The target is small ribosomal subunit protein bS18 from Desulfovibrionaceae.

Target sequence: MAFRKKFTPKRKFCRFCADKNLPLDYKRPDILRDYITERGKIIARRITGTCAKHQRKLTTEIKRARQMALLFYTTVHSTDVKKKTV

Starting antibody Fv, numbered sequentially along each chain: VH: QVQLQESGPGLVKPSETLSVTCTVSGGSISSLRYSWGWIRQPPGKGLEWIGSIFGIINTFYNPSLKSRVTISVDTSKNQFSLKLSSVTAADTAVYYCARLGTIITDDGELILELRIEHWGQGTLVTVSS VL: DIQMTQSPSTLSASVGDSVTITCRASQSISSDLAWYQQKPGKAPKLLIYKASSLQSGVPSRFSGSGSGTEFTLTISSLQPDDFATYYCQQDYIIPPTFGQGTKLEIK

The two are predicted to dock like this:
Amino acid sequence: MAFRKKFTPKRKFCRFCADKNLPLDYKRPDILRDYITERGKIIARRITGTCAKHQRKLTTEIKRARQMALLFYTTVHSTDVKKKTV
Amino acid sequence: QVQLQESGPGLVKPSETLSVTCTVSGGSISSLRYSWGWIRQPPGKGLEWIGSIFGIINTFYNPSLKSRVTISVDTSKNQFSLKLSSVTAADTAVYYCARLGTIITDDGELILELRIEHWGQGTLVTVSS
Amino acid sequence: DIQMTQSPSTLSASVGDSVTITCRASQSISSDLAWYQQKPGKAPKLLIYKASSLQSGVPSRFSGSGSGTEFTLTISSLQPDDFATYYCQQDYIIPPTFGQGTKLEIK
């Protein structure tokens, strides 16, 4: 039961180090969403491979996006507790 | 929303390498919310999962094919590709690309969902002299 | 690997009938089972996930049940559009594996 679909990812490169054209910007919630959990919490860098420098910037930009209503912390009243097909 | 389109040569000679590319539109291949997979179906037969890729470098292959399979990503073209080496007539099939889900829990666990909500149209690859 | 065995291989029925397709797993997969419909020349379409959850946009005449090793897909009040091949798939461990299929034919 505990060994189903869980996996440990290989160590990753920081995407923002590897691709200088990848915007790390609060105005791109489509990119920032990859770095938050389904409850809206910021994902740890050991999971994403993001370097420490870019993780700090990412945190700042996610907080800015939350303030601009482009992202949300959690959805207390949301019916989207299940994964949805986009 | 997301659209998946397979492309590649429809005919491959025995012992050569089969290559199929999936072009993704309406979403990013580098997304951490999804993994990208290949499934094949020989004519008139059932479905076989070949493998998938998550996070650009994390590959999962069917053990039955693992020695012959490579799945790779080209982020600049928003594409992922299948290569299957040393093909025989048994590798003749319709090849589908697919998007599969990935869940990252608040505990930091990664869970690969293996059901397929989004399929490409499929492309027939025939292995023949 | 987990083997998935479907029965029957072929099923003949008329519009308006109710039919049941069975899928057995070679070991327990909890409720991690999906059902797909496939029409000739087209990609499979997901109908049911987690044994009994209906995928968005799928008619409610499709229902699934089971857990552990035995699972069923029931199609009530068959429509002409339902004559197709059906596959089960375990979504429990890697590699995901499919049943051999059940062809539902018009009688």
């Amino acid at each position: 039961m505990a060994f189903r679909k869980k996996f440990t990812p290989k160590r990753k490169f920081c995407r923002f180090c590897a691709d200088k054209n990848l915007p790390l910007d609060y105005k791109r919630p489509d990119i920032l969403r990859d770095y938050i959990t389904e409850r809206g919490k910021i994902i740890a860098r050991r999971i994403t491979g993001t370097c420490a420098k870019h993780q700090r910037k990412l945190t700042t930009e996610i907080k800015r996006a939350r303030q601009m209503a482009l992202l949300f912390y959690t959805t207390v009243h949301s019916t989207d507790v299940k994964k949805k097909t986009v | 929303q997301v659209q998946l389109q397979e492309s590649g040569p429809g005919l491959v000679k025995p012992s050569e390498t089969l290559s199929v590319t999936c072009t993704v539109s309406g979403g990013s291949i580098s997304s951490l919310r999804y993994s990208w997979g290949w499934i094949r179906q020989p004519p008139g037969k059932g479905l076989e999962w070949i493998g998938s890729i998550f996070g650009i470098i994390n590959t999962f292959y069917n053990p039955s094919l693992k020695s012959r399979v490579t799945i790779s990503v080209d982020t600049s073209k928003n594409q992922f590709s299948l290569k299957l080496s040393s093909v025989t007539a048994a590798d003749t099939a319709v090849y589908y690309c697919a998007r599969l889900g990935t869940i990252i829990t608040d505990d930091g666990e990664l869970i690969l969902e293996l059901r397929i909500e989004h399929w490409g149209q499929g492309t027939l690859v025939t292995v023949s002299s | 690997d987990i083997q998935m065995t479907q029965s029957p291989s072929t099923l003949s029925a008329s519009v308006g009938d109710s039919v049941t397709i069975t899928c057995r797993a070679s070991q327990s997969i909890s409720s991690d089972l999906a059902w797909y419909q496939q029409k000739p020349g087209k990609a499979p379409k997901l109908l049911i996930y987690k044994a009994s959850s209906l995928q968005s946009g799928v008619p409610s005449r499709f229902s699934g049940s089971g857990s552990g090793t035995e699972f069923t897909l029931t199609i009530s009040s068959l429509q002409p559009d339902d004559f197709a091949t059906y596959y089960c798939q375990q979504d429990y461990i890697i590699p995901p594996t499919f049943g051999q299929g059940t062809k539902l034919e018009i009688k």

All structures and binding outcomes here were computed by a structure prediction model, not measured.

Trial 1 changed heavy Ile111 to Leu, Leu112 to Phe and Leu114 to Gly. All three CDR-H3 residues had touched target Lys5, and Leu112 also Phe7. Predicted binding was essentially unchanged, and the starting design remained the baseline. In a shifted pose, heavy Phe112 kept the backbone hydrogen bond to target Lys5, heavy Leu111 met target Lys6, and Gly114 had no lasting contact.

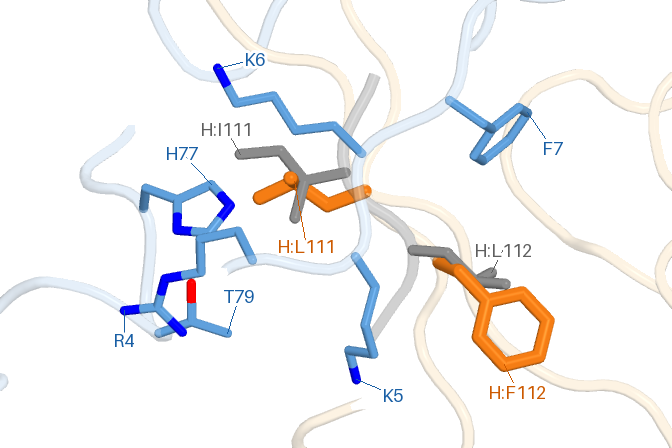
Heavy Ile111 to Leu and Leu112 to Phe near target Lys5, Lys6 and Phe7, with old side chains gray, new ones orange and target residues blue. Here and below, any dashes link polar atoms that lie close in one sampled model; the text counts only contacts that most of the models share.

Trial 2 changed heavy Gly108 to Gln in CDR-H3, where glycine had grazed target Ile47. The predicted effect was positive, and this became the baseline. Glutamine lay against target Ile43 and hydrogen-bonded to the Ala44 backbone, probably exploiting surface that glycine could not reach.

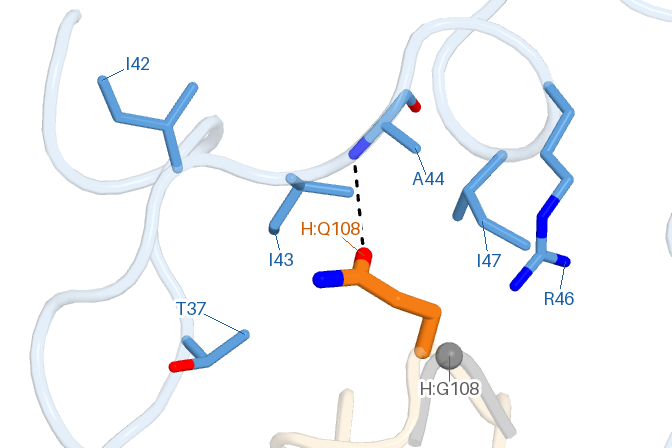
Heavy Gly108 to Gln near target Ile43, Ala44 and Ile47.

Trial 3 combined heavy Gly55 to Ile, heavy Gly101 to Arg and light Asp32 to Tyr. Neither glycine had a stable contact, while the aspartate paired with target Arg4. The variant scored level with the baseline and was dropped. The pose moved, with new bonds from heavy Ile55 to target Lys12 and heavy Arg101 to target Glu38. Losing the Arg4 salt bridge and heavy Ser30's bond to target Arg15 may have offset these gains.

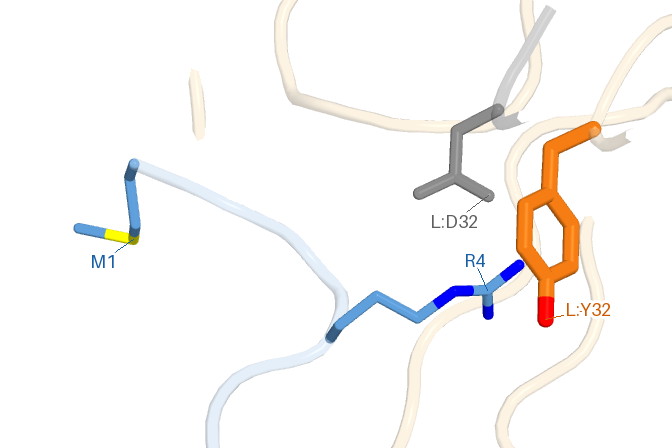
Light Asp32 to Tyr near target Met1 and Arg4.

Trial 4 changed heavy Phe60 to Met, heavy Gln108 to Ile and light Asp32 to Ile. These had contacted target Phe7, Ile43 and Ala44, and Arg4, respectively. Predicted binding was much weaker, so the baseline stayed. The complex could not be modelled reliably. An aromatic contact, a hydrogen bond and a salt bridge were removed together, so no single mutation could be blamed.

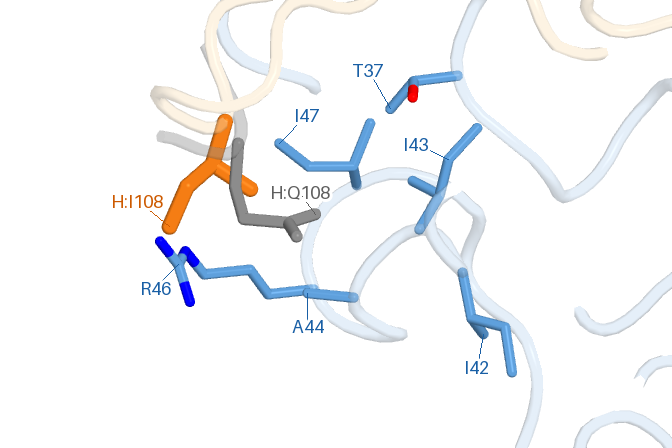
Heavy Gln108 to Ile near target Ile43 and Ala44.

Trial 5 changed heavy Arg33 to Tyr, Asn58 to Tyr and Gln108 to Trp. Their backbone partners on the target had been Arg33 and Ile36, Lys10, and Ala44, respectively. The trio was predicted to impair binding and was discarded. Tryptophan covered more surface but lacked the Ala44 bond, and heavy Ser31 and Leu32 lost contacts with target Asp34. The added bulk may have displaced CDR-H1.

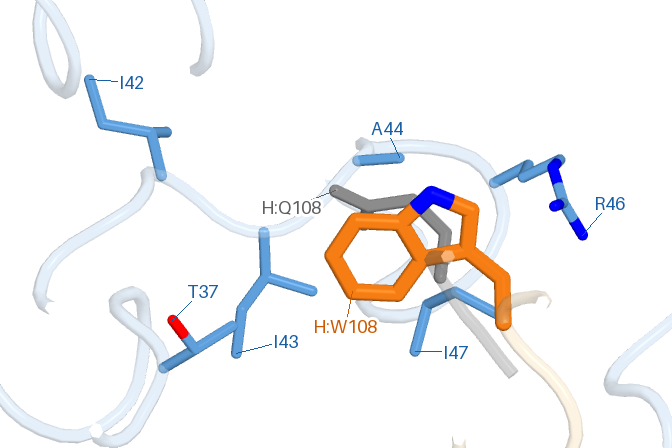
Heavy Gln108 to Trp near target Thr37, Ile43, Ala44, Arg46 and Ile47.

Trial 6 changed heavy Arg115 to Tyr, at a CDR-H3 position without persistent target contact. The predicted effect was neutral, leaving the baseline in place. The pose shifted, but tyrosine found no partner either.

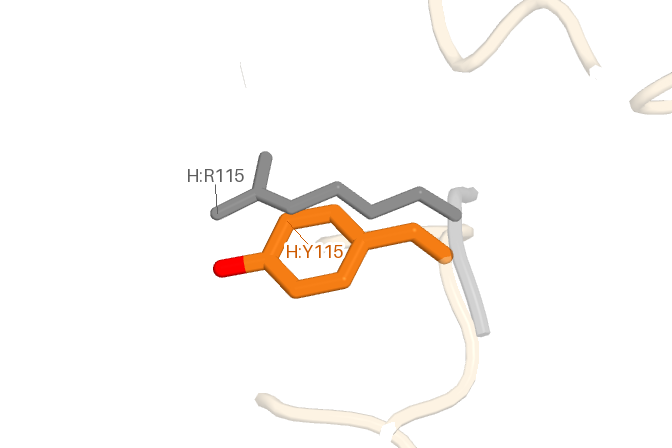
Heavy Arg115 to Tyr, with no target residue close enough to draw.

Trial 7 changed heavy Ser31 to Arg, Ile56 to Leu and Leu110 to Ile. Serine had hydrogen-bonded to target Asp34, isoleucine had touched Phe13, and leucine had met Phe7, Pro9 and Ile47. This variant was expected to be a much stronger binder, and all three mutations entered the baseline. Heavy Arg31 formed salt bridges with target Asp30 and Asp34, heavy Leu56 added target Arg15, and heavy Ile110 kept its predecessor's contacts. The shifted pose also brought heavy Ser30 to target Asp19 and Leu22. Charge pairing plausibly helped, although no mutation was tested alone.

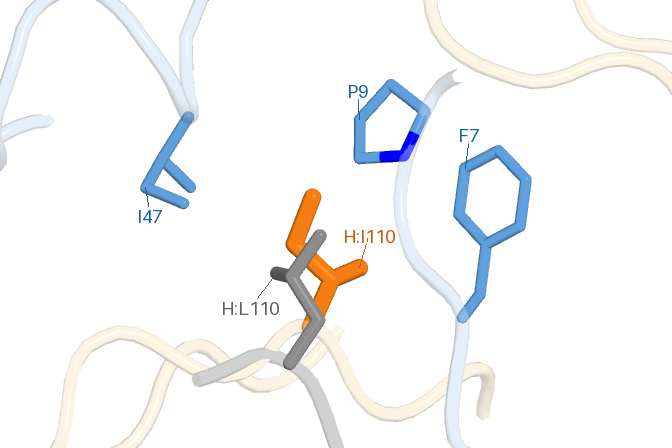
Heavy Leu110 to Ile near target Phe7, Pro9 and Ile47.

Trial 8 changed only heavy Gly55 to Ile, where CDR-H2 brushed target Phe13 and Arg15. It scored far below the baseline and was rejected. Isoleucine made little contact, while the pose moved and heavy Ser30 lost target Asp19 and Leu22. Glycine may have suited this particular pose, since isoleucine had been tolerated in trial 3's different context.

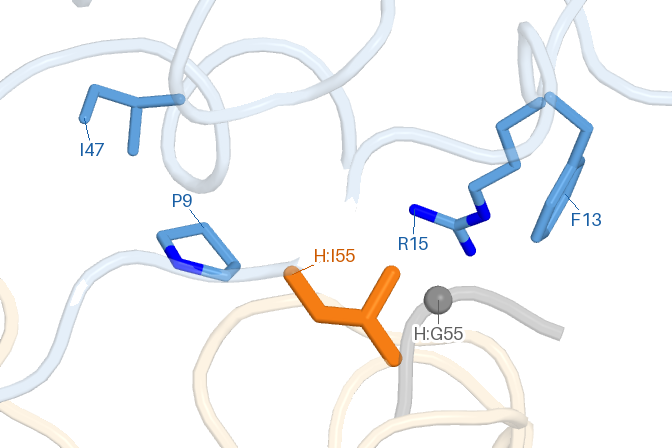
Heavy Gly55 to Ile near target Pro9, Phe13 and Arg15.

Trial 9 changed heavy Leu32 to Ile in CDR-H1. Leucine had nestled against target Arg15, Asp34, Tyr35 and Thr48, with a backbone hydrogen bond to Asp34. Predicted binding was weaker, and leucine stayed. Isoleucine kept those neighbours but lost the bond, perhaps because it branches closer to the backbone.

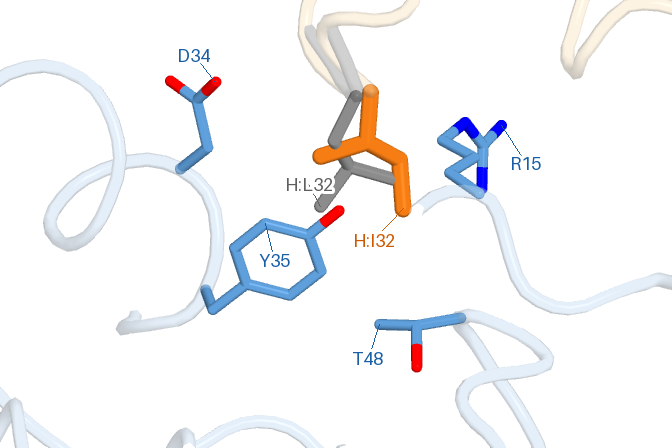
Heavy Leu32 to Ile near target Arg15, Asp34, Tyr35 and Thr48.

Trial 10 changed heavy Asn58 to Gly, removing a CDR-H2 side chain that rested on target Phe7. The predicted effect was strongly negative, and the baseline held. No trustworthy binding arrangement emerged. Glycine may have loosened the loop as well as giving up the contact.

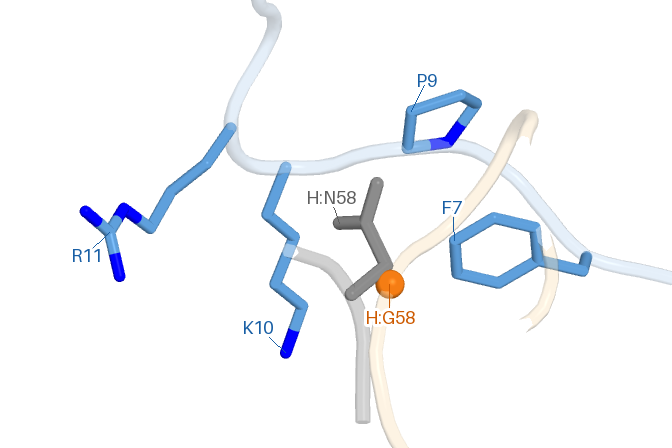
Heavy Asn58 to Gly, laid onto the earlier design's pose, near target Phe7 and Pro9.

Trial 11 changed light Tyr92 to Trp in CDR-L3, where tyrosine skimmed target Lys5. Predicted binding held steady, and the mutation was not kept. The larger ring remained just as peripheral.

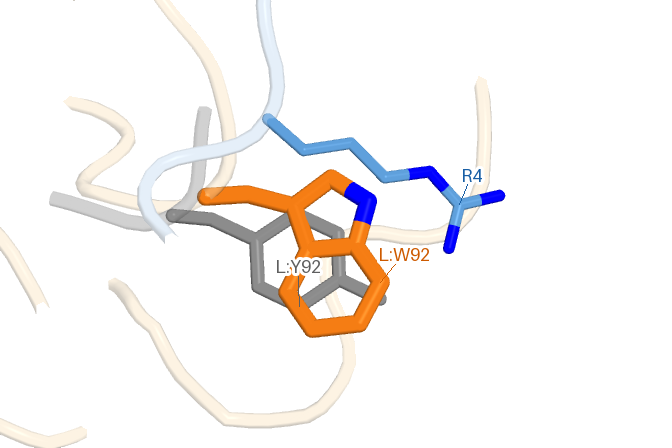
Light Tyr92 to Trp near target Arg4.

Trial 12 changed heavy Tyr61 to Lys, at a CDR-H2 position that did not regularly touch the target. It scored alongside the baseline, which was retained. Lysine also stayed out of contact, probably explaining the indifference.

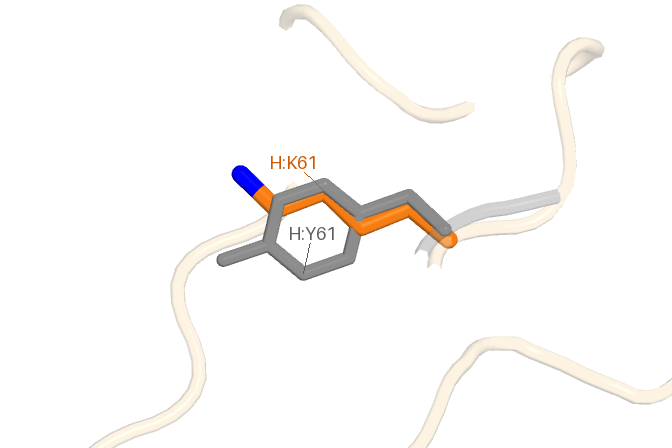
Heavy Tyr61 to Lys, with no target residue close enough to draw.

Trial 13 combined heavy Arg33 to Lys, heavy Gly55 to Ile and light Asp32 to Tyr. Arginine had bonded to the backbone of target Asp34 and Ile36, glycine had brushed Phe13 and Arg15, and aspartate had paired with Lys5. The set was predicted to impair binding severely and was dropped. Lysine still bonded to target backbone, but the salt bridge vanished and heavy Ser30 again lost target Asp19 and Leu22. Given trial 8, heavy Ile55 could have been enough to explain this.

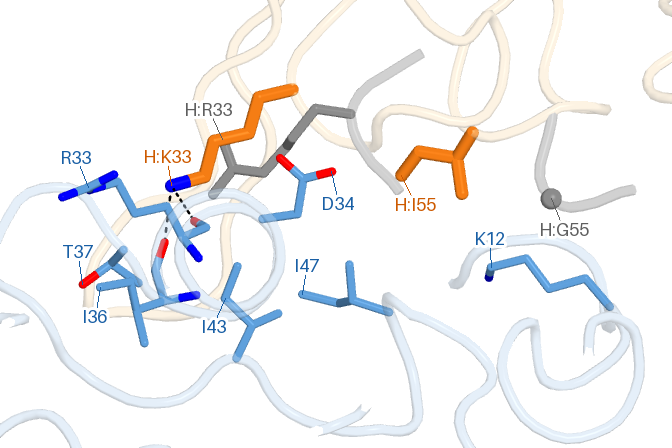
Heavy Arg33 to Lys and Gly55 to Ile near target Asp34, Ile36 and Ile47.

Trial 14 changed light Ile93 to Glu in CDR-L3, where isoleucine lightly touched target Ala2 and Phe3. The variant was expected to be a far weaker binder and was set aside. Glutamate lay against target Arg4 without forming a salt bridge, and heavy Asp106 lost its bond to the target's Glu38 backbone. An unpaired charge may have been costly, though the contacts hardly explained so large a drop.

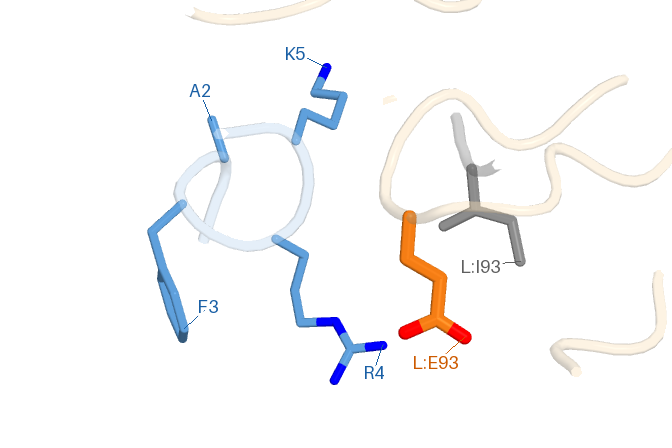
Light Ile93 to Glu near target Ala2, Phe3 and Arg4.

Trial 15 changed heavy Leu32 to Tyr, at the site bordered by target Arg15, Asp34, Tyr35 and Thr48. It scored far below the baseline, so leucine remained. Tyrosine preserved the local contacts, but heavy Thr75, Ile104 and Asp106 each lost one elsewhere. Together with trial 9, this suggested a site sensitive to both shape and size.

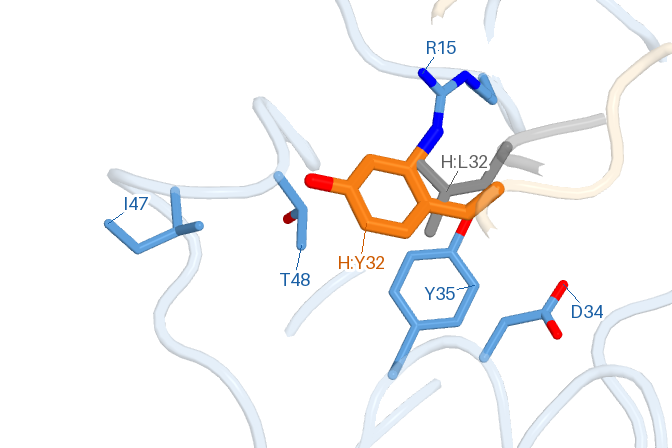
Heavy Leu32 to Tyr near target Arg15, Asp34, Tyr35 and Thr48.

Trial 16 changed heavy Phe54 to Tyr in CDR-H2, where the ring lay against target Phe7. The mutation was predicted to improve binding and joined the baseline. The ring kept its contact and tyrosine hydrogen-bonded to target Arg15, so the added hydroxyl probably accounted for the gain.

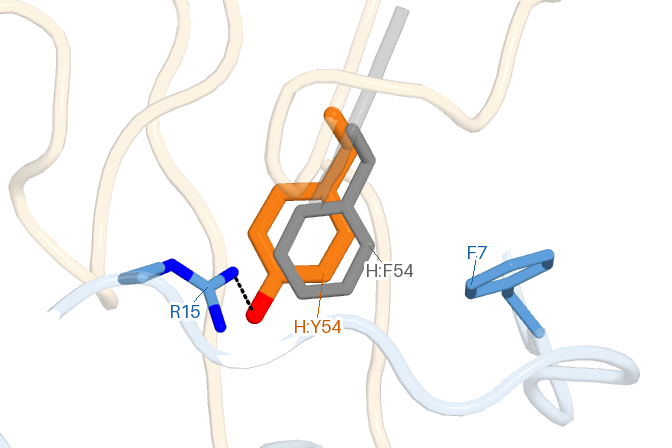
Heavy Phe54 to Tyr near target Phe7 and Arg15.

Trial 17 changed light Tyr92 to Lys, at the position skimming target Lys5. The predicted effect was negligible, and tyrosine stayed. Like tryptophan before it, lysine scarcely engaged the target.

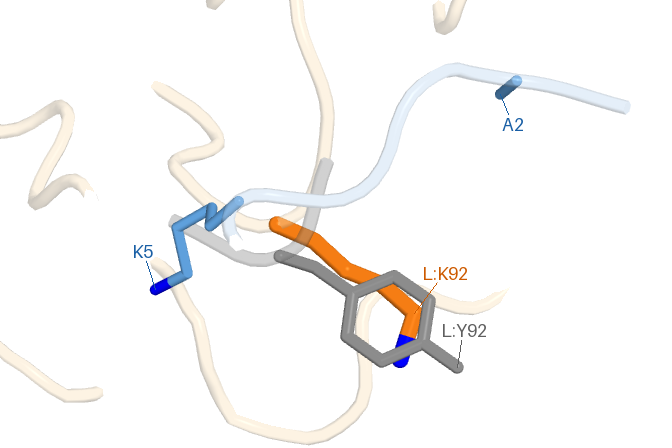
Light Tyr92 to Lys near target Ala2 and Lys5.

The best design came from trial 16 and scored far above the start, with a confidently predicted interface. It carried heavy Ser31 to Arg, Phe54 to Tyr, Ile56 to Leu, Gly108 to Gln and Leu110 to Ile.

Final sequence: VH: QVQLQESGPGLVKPSETLSVTCTVSGGSISRLRYSWGWIRQPPGKGLEWIGSIYGLINTFYNPSLKSRVTISVDTSKNQFSLKLSSVTAADTAVYYCARLGTIITDDQEIILELRIEHWGQGTLVTVSS VL: DIQMTQSPSTLSASVGDSVTITCRASQSISSDLAWYQQKPGKAPKLLIYKASSLQSGVPSRFSGSGSGTEFTLTISSLQPDDFATYYCQQDYIIPPTFGQGTKLEIK

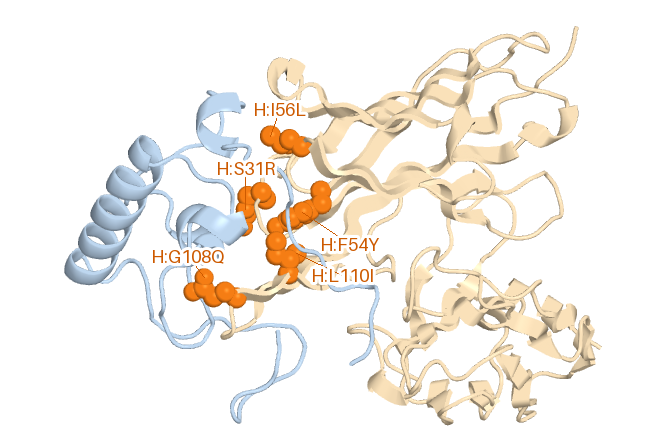
The whole final complex, with the target pale blue, the binder pale orange and side chains that differ from the start as orange spheres.

The predictions favored a binder that surrounded target Phe7 with heavy Tyr54, Asn58, Phe60, Ile110 and Leu112, the last two also pairing backbones with target Phe7 and Lys5. Charges were matched locally: heavy Arg31 met target Asp34, while acidic heavy Asp106, heavy Glu109, and light Asp32 and Asp91 met target Arg39, Lys6 and Lys5, respectively. The clearest preferences were for leucine at heavy 32 and for side chains that combined packing with a hydrogen bond, namely tyrosine at heavy 54 and glutamine at heavy 108.

In this pose, the predictions disfavored isoleucine or tyrosine at heavy 32, replacing heavy Gly55 with isoleucine, removing the heavy Asn58 side chain, and glutamate at light 93, despite its basic neighbours on the target. Peripheral heavy 61, heavy 115 and light 92 tolerated the mutations tried but offered no predicted gain.